# Antibody Fv mutations against an alphaproteobacterial endonuclease

The target was an endonuclease from Alphaproteobacteria, possibly a single domain of the full protein. Its binding site was largely helical, with adjoining strands and loops, and mixed charged side chains with exposed hydrophobic ones.

Target sequence: MAREYFVYILASQRNGTLYVGVTSDLSRRVWEHREGSSSGFTRKYGVTRLVCYESFQDIGDAIRREKVLKRWRRVWKLELIEAENPQWLDLYETLNC

The binder was an antibody Fv made of heavy and light variable domains.

Starting design: VH: QVQLVESGGGVVQPGRSLRLSCAASGFTLSNHPMHWIRQSPGKGLEWVAIIGQDPSNIYYADSVKGRFTISRDNSKNTLYLQMNSLRAEDTAVYYCAKLLIIGGTPPRAFGVWGQGTTVTVSS VL: DIQMTQSPSTLSTSVGDRVTITCRASQSVLSFVAWYQQKPGKAPKLLIYKASSLHSGVPSRFSGSGSGTEFTLTISSLQPDDFATYYCQQGLDAYTFGQGTKLEIK

Predicted starting complex, target first:
Amino acid sequence: MAREYFVYILASQRNGTLYVGVTSDLSRRVWEHREGSSSGFTRKYGVTRLVCYESFQDIGDAIRREKVLKRWRRVWKLELIEAENPQWLDLYETLNC
Amino acid sequence: QVQLVESGGGVVQPGRSLRLSCAASGFTLSNHPMHWIRQSPGKGLEWVAIIGQDPSNIYYADSVKGRFTISRDNSKNTLYLQMNSLRAEDTAVYYCAKLLIIGGTPPRAFGVWGQGTTVTVSS
Amino acid sequence: DIQMTQSPSTLSTSVGDRVTITCRASQSVLSFVAWYQQKPGKAPKLLIYKASSLHSGVPSRFSGSGSGTEFTLTISSLQPDDFATYYCQQGLDAYTFGQGTKLEIK
């Protein structure tokens, strides 16, 4: 069974505050952010809406992608979201089908 | 059918201005990030500018910052590039372009291009 | 900026030949590479995205491979319609294009 790693973006709202993370368990990690059980930035600023994610088979690639995204200008992060999720829907609901 | 059609190119002297238009059909332009890309003999294909879904989300290549302005008119479904203080190195074919959409994370590849409009800046 | 360098600059070949074009990135771009075909007077046409995925409507004789810093576009059996210039493009950090490879039929 192939392992999956995810790089994801949370938003507080449309065009709002963004958070970039990496995880091997996207549903659990996003649930933790939504419940406020993770510490740090997302709890402080209410950044809980899953607006974008990418899957990877190799953890090194996922970590490199996460680091690139964290250093990106905001315009590039917004482009990722707007291109495929123009309504800024919370994708968390589709993870739990 | 998704289509992009550029217009407004021409021959101008250095220091002058031109405004390019890109008419979109088959989709709502304001829902998507849109790009200008140019192609010149000297530098080949070069990304120029982006305007996001939110029109405050704008960014330019260093070679055009302060001289070019990307904008759109939602009522006309049209993208614009205002080019001021034109230089010889701005001579190129200018394309508007849209990312490929594949129903997930975008692959950051340009799936839709217009036919291009030619700008020639010469004395 | 991430630079993309193609080789060769020009390739003369015959119908039916297997053609390989190489693109090298100045740093790892993972698999965020696209390939385009361009004919004179026309816009570029997307062939391959994400290094190896064939865009809709592109003939199966086109294929892409590679990851990290080295990428190839392969045409398994060259057709007359494949006479064009080919460009690679990275999309990991902003957008940069290779300088192009002109494919000429002998």

Residues are numbered sequentially along each chain, without an antibody numbering scheme. Each trial was compared with the reference, meaning the best design up to that point. All structures and binding effects described here were computed, and none was observed experimentally.

## Trial 1: light V33L

Light V33L was predicted to leave the stability of the complex essentially unchanged. Neither valine nor leucine at this CDR-L1 position made a lasting contact with the target, so the extra carbon probably had little to act on. The starting design remained the reference.

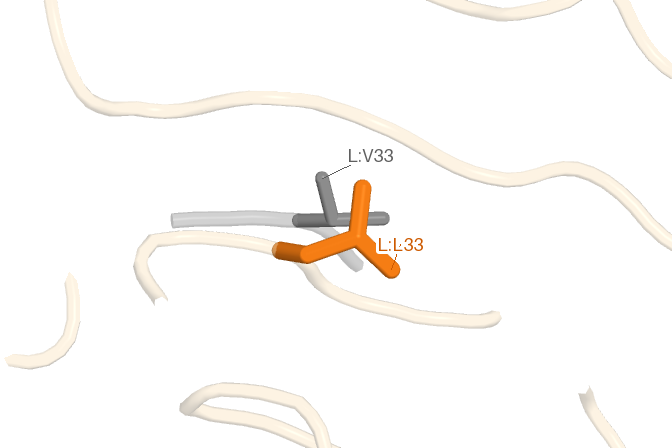
Light V33L is shown with the old side chain in gray and the new one in orange; target residues, blue in these close-ups, are too distant to appear here. These views use one predicted model apiece and draw its polar contacts as dashes; some don't hold up in repeat predictions, and the text doesn't count them.

## Trial 2: light L92I

With light L92I, the modelled interface neither improved nor deteriorated. In CDR-L3, leucine had rested against target Arg65 and Val68 and formed a backbone hydrogen bond to Arg65. Isoleucine kept that bond and the Val68 contact, lost the packing against Arg65, and added a backbone hydrogen bond to target Trp72. Moving the side-chain branch seemed to trade one contact for another, and the mutation was not kept.

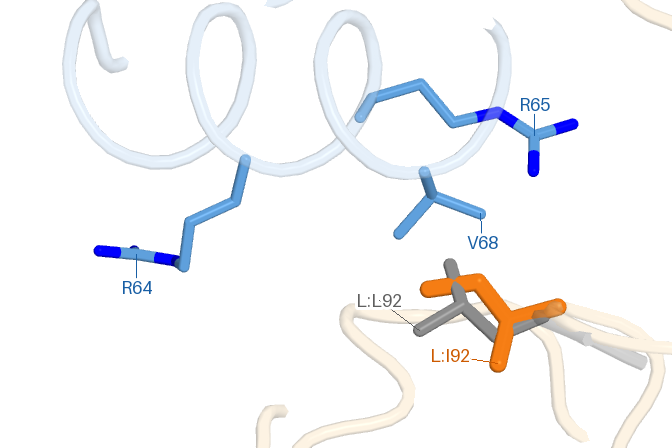
Light L92I is shown beside target Arg64, Arg65 and Val68.

## Trial 3: heavy P106F/R108K

Heavy P106F/R108K made no appreciable difference to predicted stability. Both positions lay in CDR-H3. Phenylalanine retained the proline's contacts with target Leu80 and Glu84 and extended to the strand residues Cys52, Tyr53 and Glu54. Lysine preserved the arginine's salt bridge to target Glu79 and its contact with Trp72; it no longer reached Leu80 or sat near the like-charged Arg65.

Light Lys50 gained a salt bridge to target Glu54, while heavy Thr105 lost contact with that residue. Gains and losses may have cancelled, and the reference stayed the same.

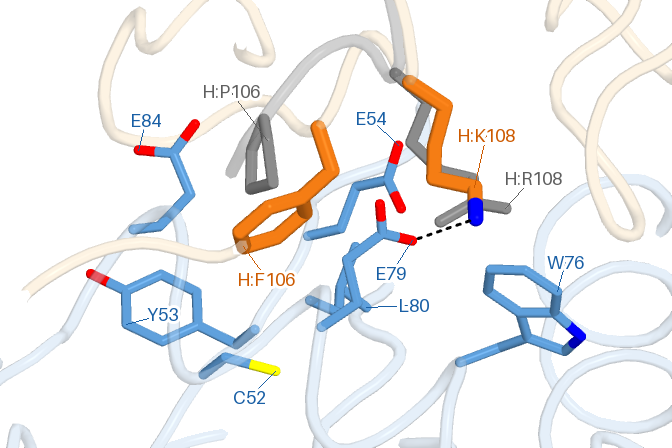
Heavy P106F/R108K is shown with target Cys52, Tyr53, Glu54, Trp76, Glu79, Leu80 and Glu84.

## Trial 4: heavy G52I

Heavy G52I was predicted to stabilize the complex. The glycine in CDR-H2 had only grazed target Glu82, whereas isoleucine settled against Val75, Leu78 and Glu79 on the target helix. A hydrophobic side chain plausibly filled space that glycine had left empty, covering the valine, the leucine and the aliphatic part of the glutamate.

Elsewhere, heavy His32 and Pro33 gained contacts with target Pro86 and Ala83, respectively, and light Asp93 formed a salt bridge to target Arg71. Losses included the hydrogen bond from heavy Gln53 to target Trp88. This design became the reference.

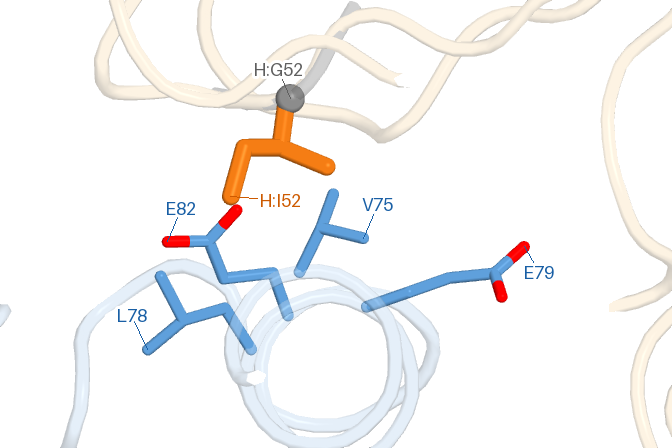
Heavy G52I is shown against target Val75, Leu78, Glu79 and Glu82.

## Trial 5: heavy I52L

The modelled interface held steady under heavy I52L. Leucine covered the same target residues as isoleucine, namely Val75, Leu78 and Glu79, while peripheral contacts shifted in both directions. This suggested that hydrophobic bulk mattered more here than the position of the branch. The reference kept isoleucine.

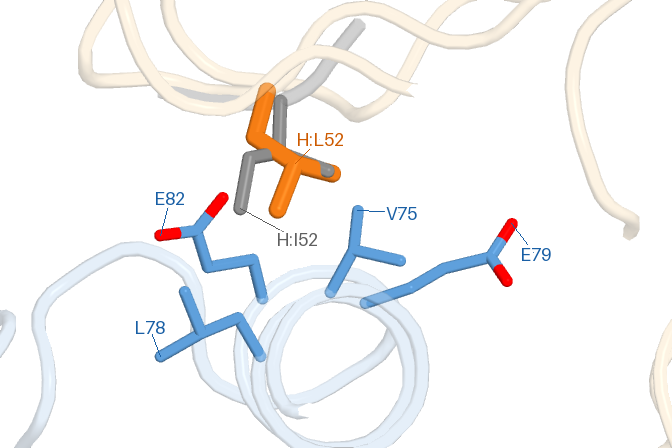
Heavy I52L is shown with target Val75, Leu78, Glu79 and Glu82.

## Trial 6: heavy G104S/T105I

Heavy G104S/T105I was predicted to be about neutral. At the first of these CDR-H3 positions, serine brushed target Glu84 as lightly as glycine had. At the second, isoleucine kept the threonine's contact with target Glu54 and also reached Cys52 and Leu80.

Light Lys50 gained a salt bridge to target Glu54, but light Leu92 and Asp93 lost hydrogen bonds to target Arg65 and Trp72, respectively. Those losses may have offset the added hydrophobic contact. Neither mutation was carried forward.

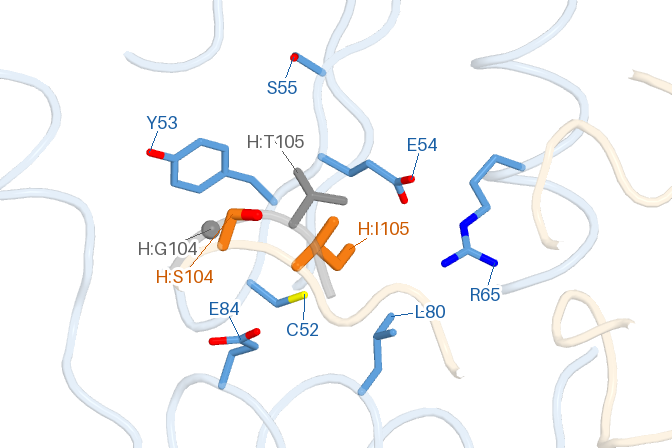
Heavy G104S/T105I is shown with target Cys52, Tyr53, Glu54, Ser55, Arg65, Leu80 and Glu84.

## Trial 7: heavy D54Y

Heavy D54Y was predicted to destabilize the complex severely. The CDR-H2 aspartate had hydrogen-bonded to Asn15 in a target loop, and tyrosine merely leaned against that residue. Heavy His32, Pro33 and Ile101 also lost their respective contacts with target Pro86, Ala83 and Glu84, despite a few new contacts elsewhere.

A short polar side chain appeared to suit this spot, where a bulky ring may have both removed the bond and displaced neighbouring loops. Aspartate was retained.

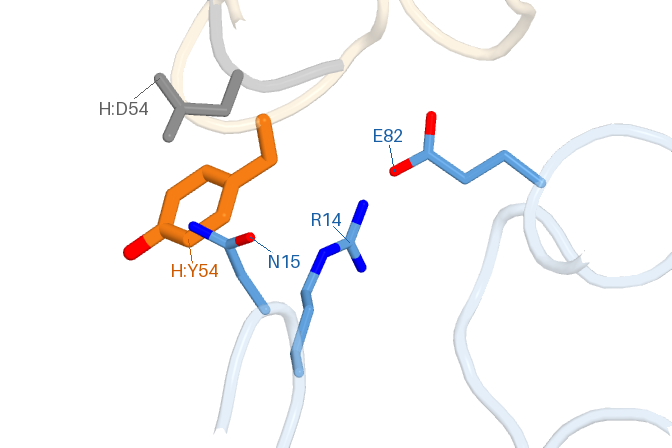
Heavy D54Y is shown near target Arg14, Asn15 and Glu82.

## Trial 8: heavy H35Y/I52Q

The modelled interface deteriorated sharply with heavy H35Y/I52Q. In the reference, heavy His35 of CDR-H1 hydrogen-bonded to target Glu79, and heavy Ile52 covered target Val75, Leu78 and Glu79. The mutant could not be placed reliably on the target, so its contacts were unknown.

Tyrosine might have crowded the glutamate, and glutamine might have matched the hydrophobic patch poorly, but the trial could not separate these possibilities. Both mutations were dropped.

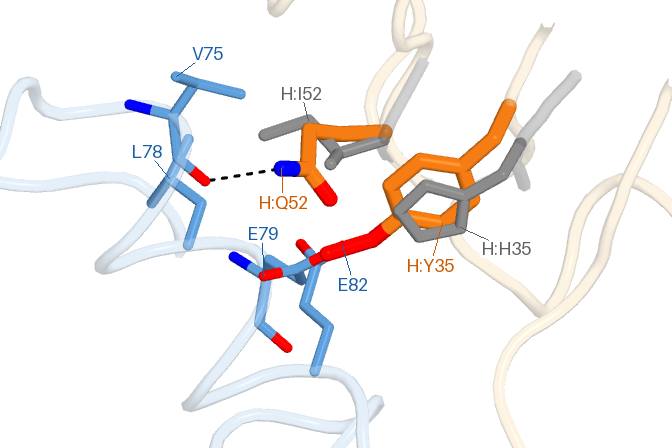
Heavy H35Y/I52Q is shown with target Val75, Leu78, Glu79 and Glu82.

## Trial 9: heavy D54P/L99P

A large predicted destabilization followed heavy D54P/L99P. The hydrogen bond from heavy Asp54 to target Asn15 disappeared, as did the contact between heavy Leu99 of CDR-H3 and target Glu79. Neither proline engaged the target consistently, and heavy His32 and Pro33 lost contacts along target Glu82, Ala83 and Pro86.

Proline restricts the backbone and lacks an amide hydrogen, so either loop may also have been distorted. The individual effects were unresolved, and the reference was unchanged.

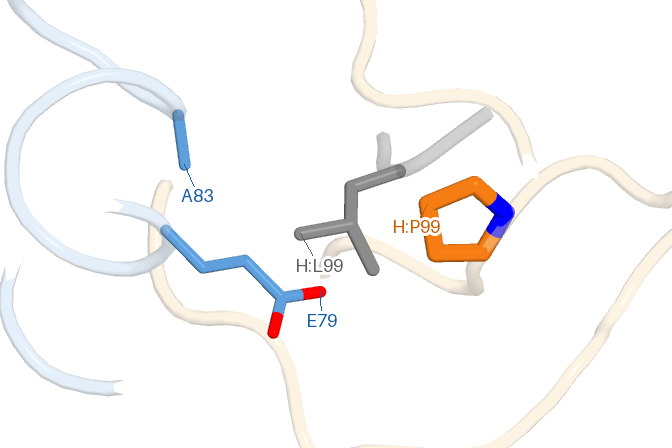
Heavy L99P is shown near target Glu79 and Ala83.

## Trial 10: heavy I101T/light L92F

The modelled interface improved with heavy I101T/light L92F. In CDR-H3, threonine touched target Glu84 just as isoleucine had. In CDR-L3, the reference leucine had offered only a backbone hydrogen bond to target Arg65; phenylalanine kept it and also lay against Arg64, Arg65 and Val68. Nearby, light Gln27 gained a hydrogen bond to target Arg64, and light Leu30 reached target Phe56.

An aromatic ring can suit the long side chains and flat charged ends of arginines, while threonine offers a more polar neighbour for a glutamate. Either could have contributed, since neither was tested alone. The double mutant became the reference.

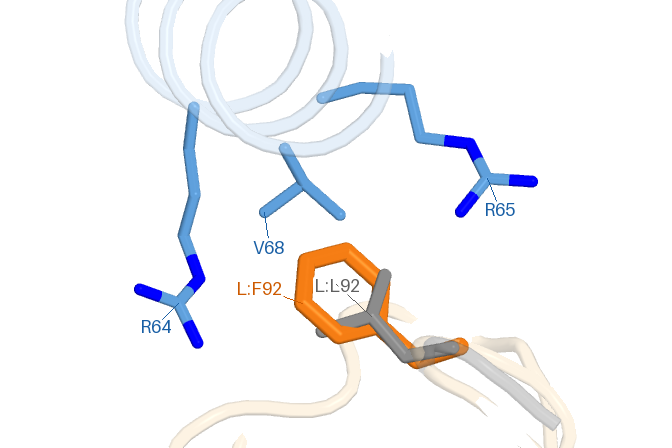
Light L92F is shown against target Arg64, Arg65 and Val68.

## Trial 11: light S28L

Light S28L had no clear effect on predicted stability. The CDR-L1 serine had formed a backbone hydrogen bond to target Arg64. Leucine replaced it with packing against the same arginine, and light Gln27 lost its hydrogen bond there too. Nonpolar contact apparently made up for the polar losses without exceeding them, so serine stayed.

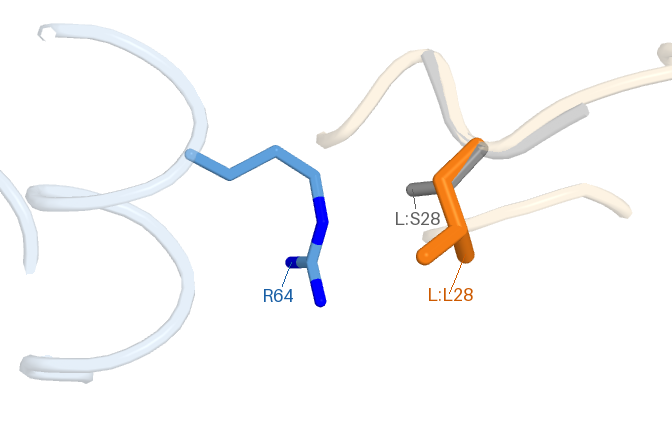
Light S28L is shown beside target Arg64.

## Trial 12: heavy I50V

After heavy I50V, the modelled interface was about as favorable as before. Isoleucine in CDR-H2 had touched target Val75, Trp76 and Glu79, whereas the shorter valine reached only Trp76. The lost contacts may have been dispensable because other residues, including heavy Ile52, covered the same surface. The mutation was not adopted.

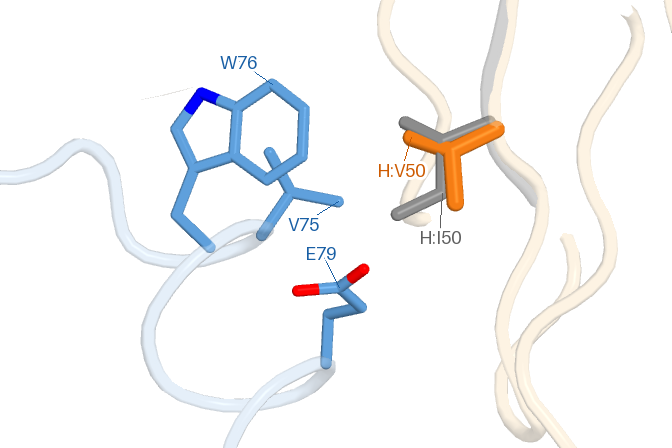
Heavy I50V is shown with target Val75, Trp76 and Glu79.

## Trial 13: heavy L99A/R108Y

Heavy L99A/R108Y was predicted to destabilize the complex. Alanine gave up the leucine's contact with target Glu79 and only skimmed Ala83. Tyrosine stayed against target Leu80 and formed hydrogen bonds to Glu54 and Arg65, but lost the arginine's salt bridge to Glu79 and its contact with Trp72.

Both mutations thus withdrew from target Glu79, which probably outweighed the new bonds and the removal of a positive charge near Arg65. Their separate shares were unknown, and neither was kept.

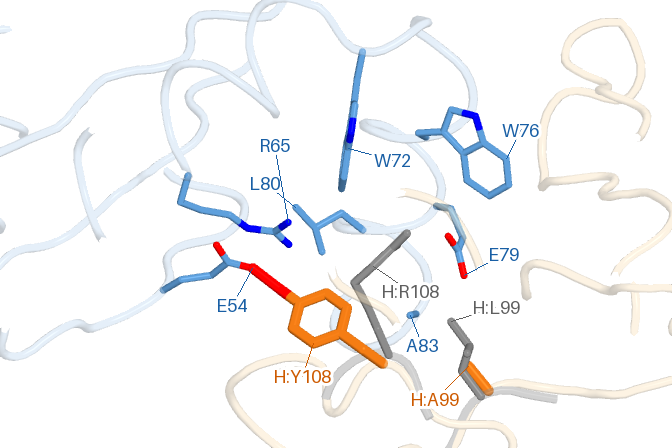
Heavy L99A/R108Y is shown with target Glu54, Arg65, Trp72, Trp76, Glu79, Leu80 and Ala83.

## Trial 14: heavy L99S/light F92P

With heavy L99S/light F92P, the modelled interface deteriorated greatly. Serine exchanged the leucine's packing against target Glu79 for a hydrogen bond. Proline lost all of the phenylalanine's interactions with target Arg64, Arg65 and Val68, making just a backbone hydrogen bond to Trp72. The bond between light Gln27 and target Arg64 also vanished.

Reduced hydrophobic coverage on both chains was a plausible cause, although neither mutation could be singled out. The reference was retained.

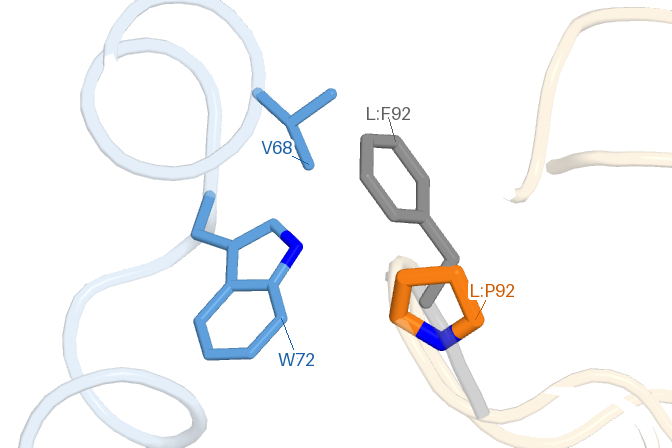
Light F92P is shown near target Val68 and Trp72, with the old binder superimposed on the new pose.

## Trial 15: heavy T101R/P106D

Heavy T101R/P106D left the predicted stability of the complex much as it was. Arginine kept the threonine's contact with target Glu84 and extended to Pro86, without forming a salt bridge. Aspartate stayed against target Leu80, but exchanged the proline's contacts with Cys52 and Glu84 for one with Ala83. Heavy Thr105 gained a hydrogen bond to the backbone of target Tyr53. This part of CDR-H3 seemed to tolerate the pair of charges without benefiting, and they were not carried forward.

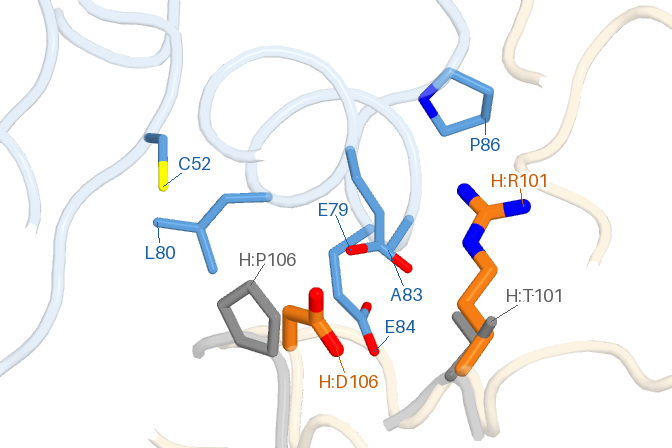
Heavy T101R/P106D is shown with target Cys52, Glu79, Leu80, Ala83, Glu84 and Pro86.

## The resulting design

The best design came from trial 10 and carried heavy G52I/I101T and light L92F. It was predicted to form a much more stable complex than the starting design, and its interface was modelled with confidence.

Final design: VH: QVQLVESGGGVVQPGRSLRLSCAASGFTLSNHPMHWIRQSPGKGLEWVAIIIQDPSNIYYADSVKGRFTISRDNSKNTLYLQMNSLRAEDTAVYYCAKLLTIGGTPPRAFGVWGQGTTVTVSS VL: DIQMTQSPSTLSTSVGDRVTITCRASQSVLSFVAWYQQKPGKAPKLLIYKASSLHSGVPSRFSGSGSGTEFTLTISSLQPDDFATYYCQQGFDAYTFGQGTKLEIK

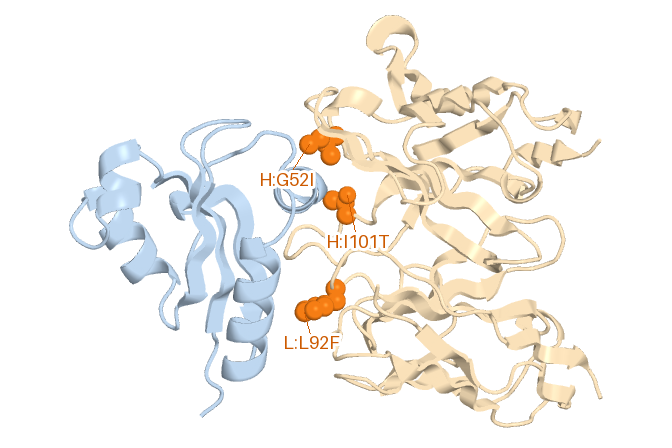
The whole final complex is shown with the target in pale blue, the binder in pale orange and the side chains that differ from the start as orange spheres.

## What this target wants from a binder

The predictions favored an interface centred on target Glu79, with hydrogen bonds from heavy His35 and light Tyr95, a positive charge at heavy 108 and packing from heavy Leu99. Beside it, target Val75 and Leu78 suited isoleucine or leucine at heavy 52, while heavy Trp47, Ile50 and Tyr59 and light Tyr95 surrounded target Trp76.

At the edges, the models favored aspartate at heavy 54 facing target Asn15 and, as part of a paired change, phenylalanine at light 92 against target Arg64, Arg65 and Val68. The backbone of heavy 102 to 104 hydrogen-bonded to target Glu84, while the side chains tried at heavy 104 to 106 brought no net gain.

The clearest single change to avoid was tyrosine at heavy 54. The predictions also disfavored every design that replaced heavy Leu99, the pairing of heavy Tyr35 with Gln52, and designs with proline at heavy 54 or light 92, although these all involved double mutations.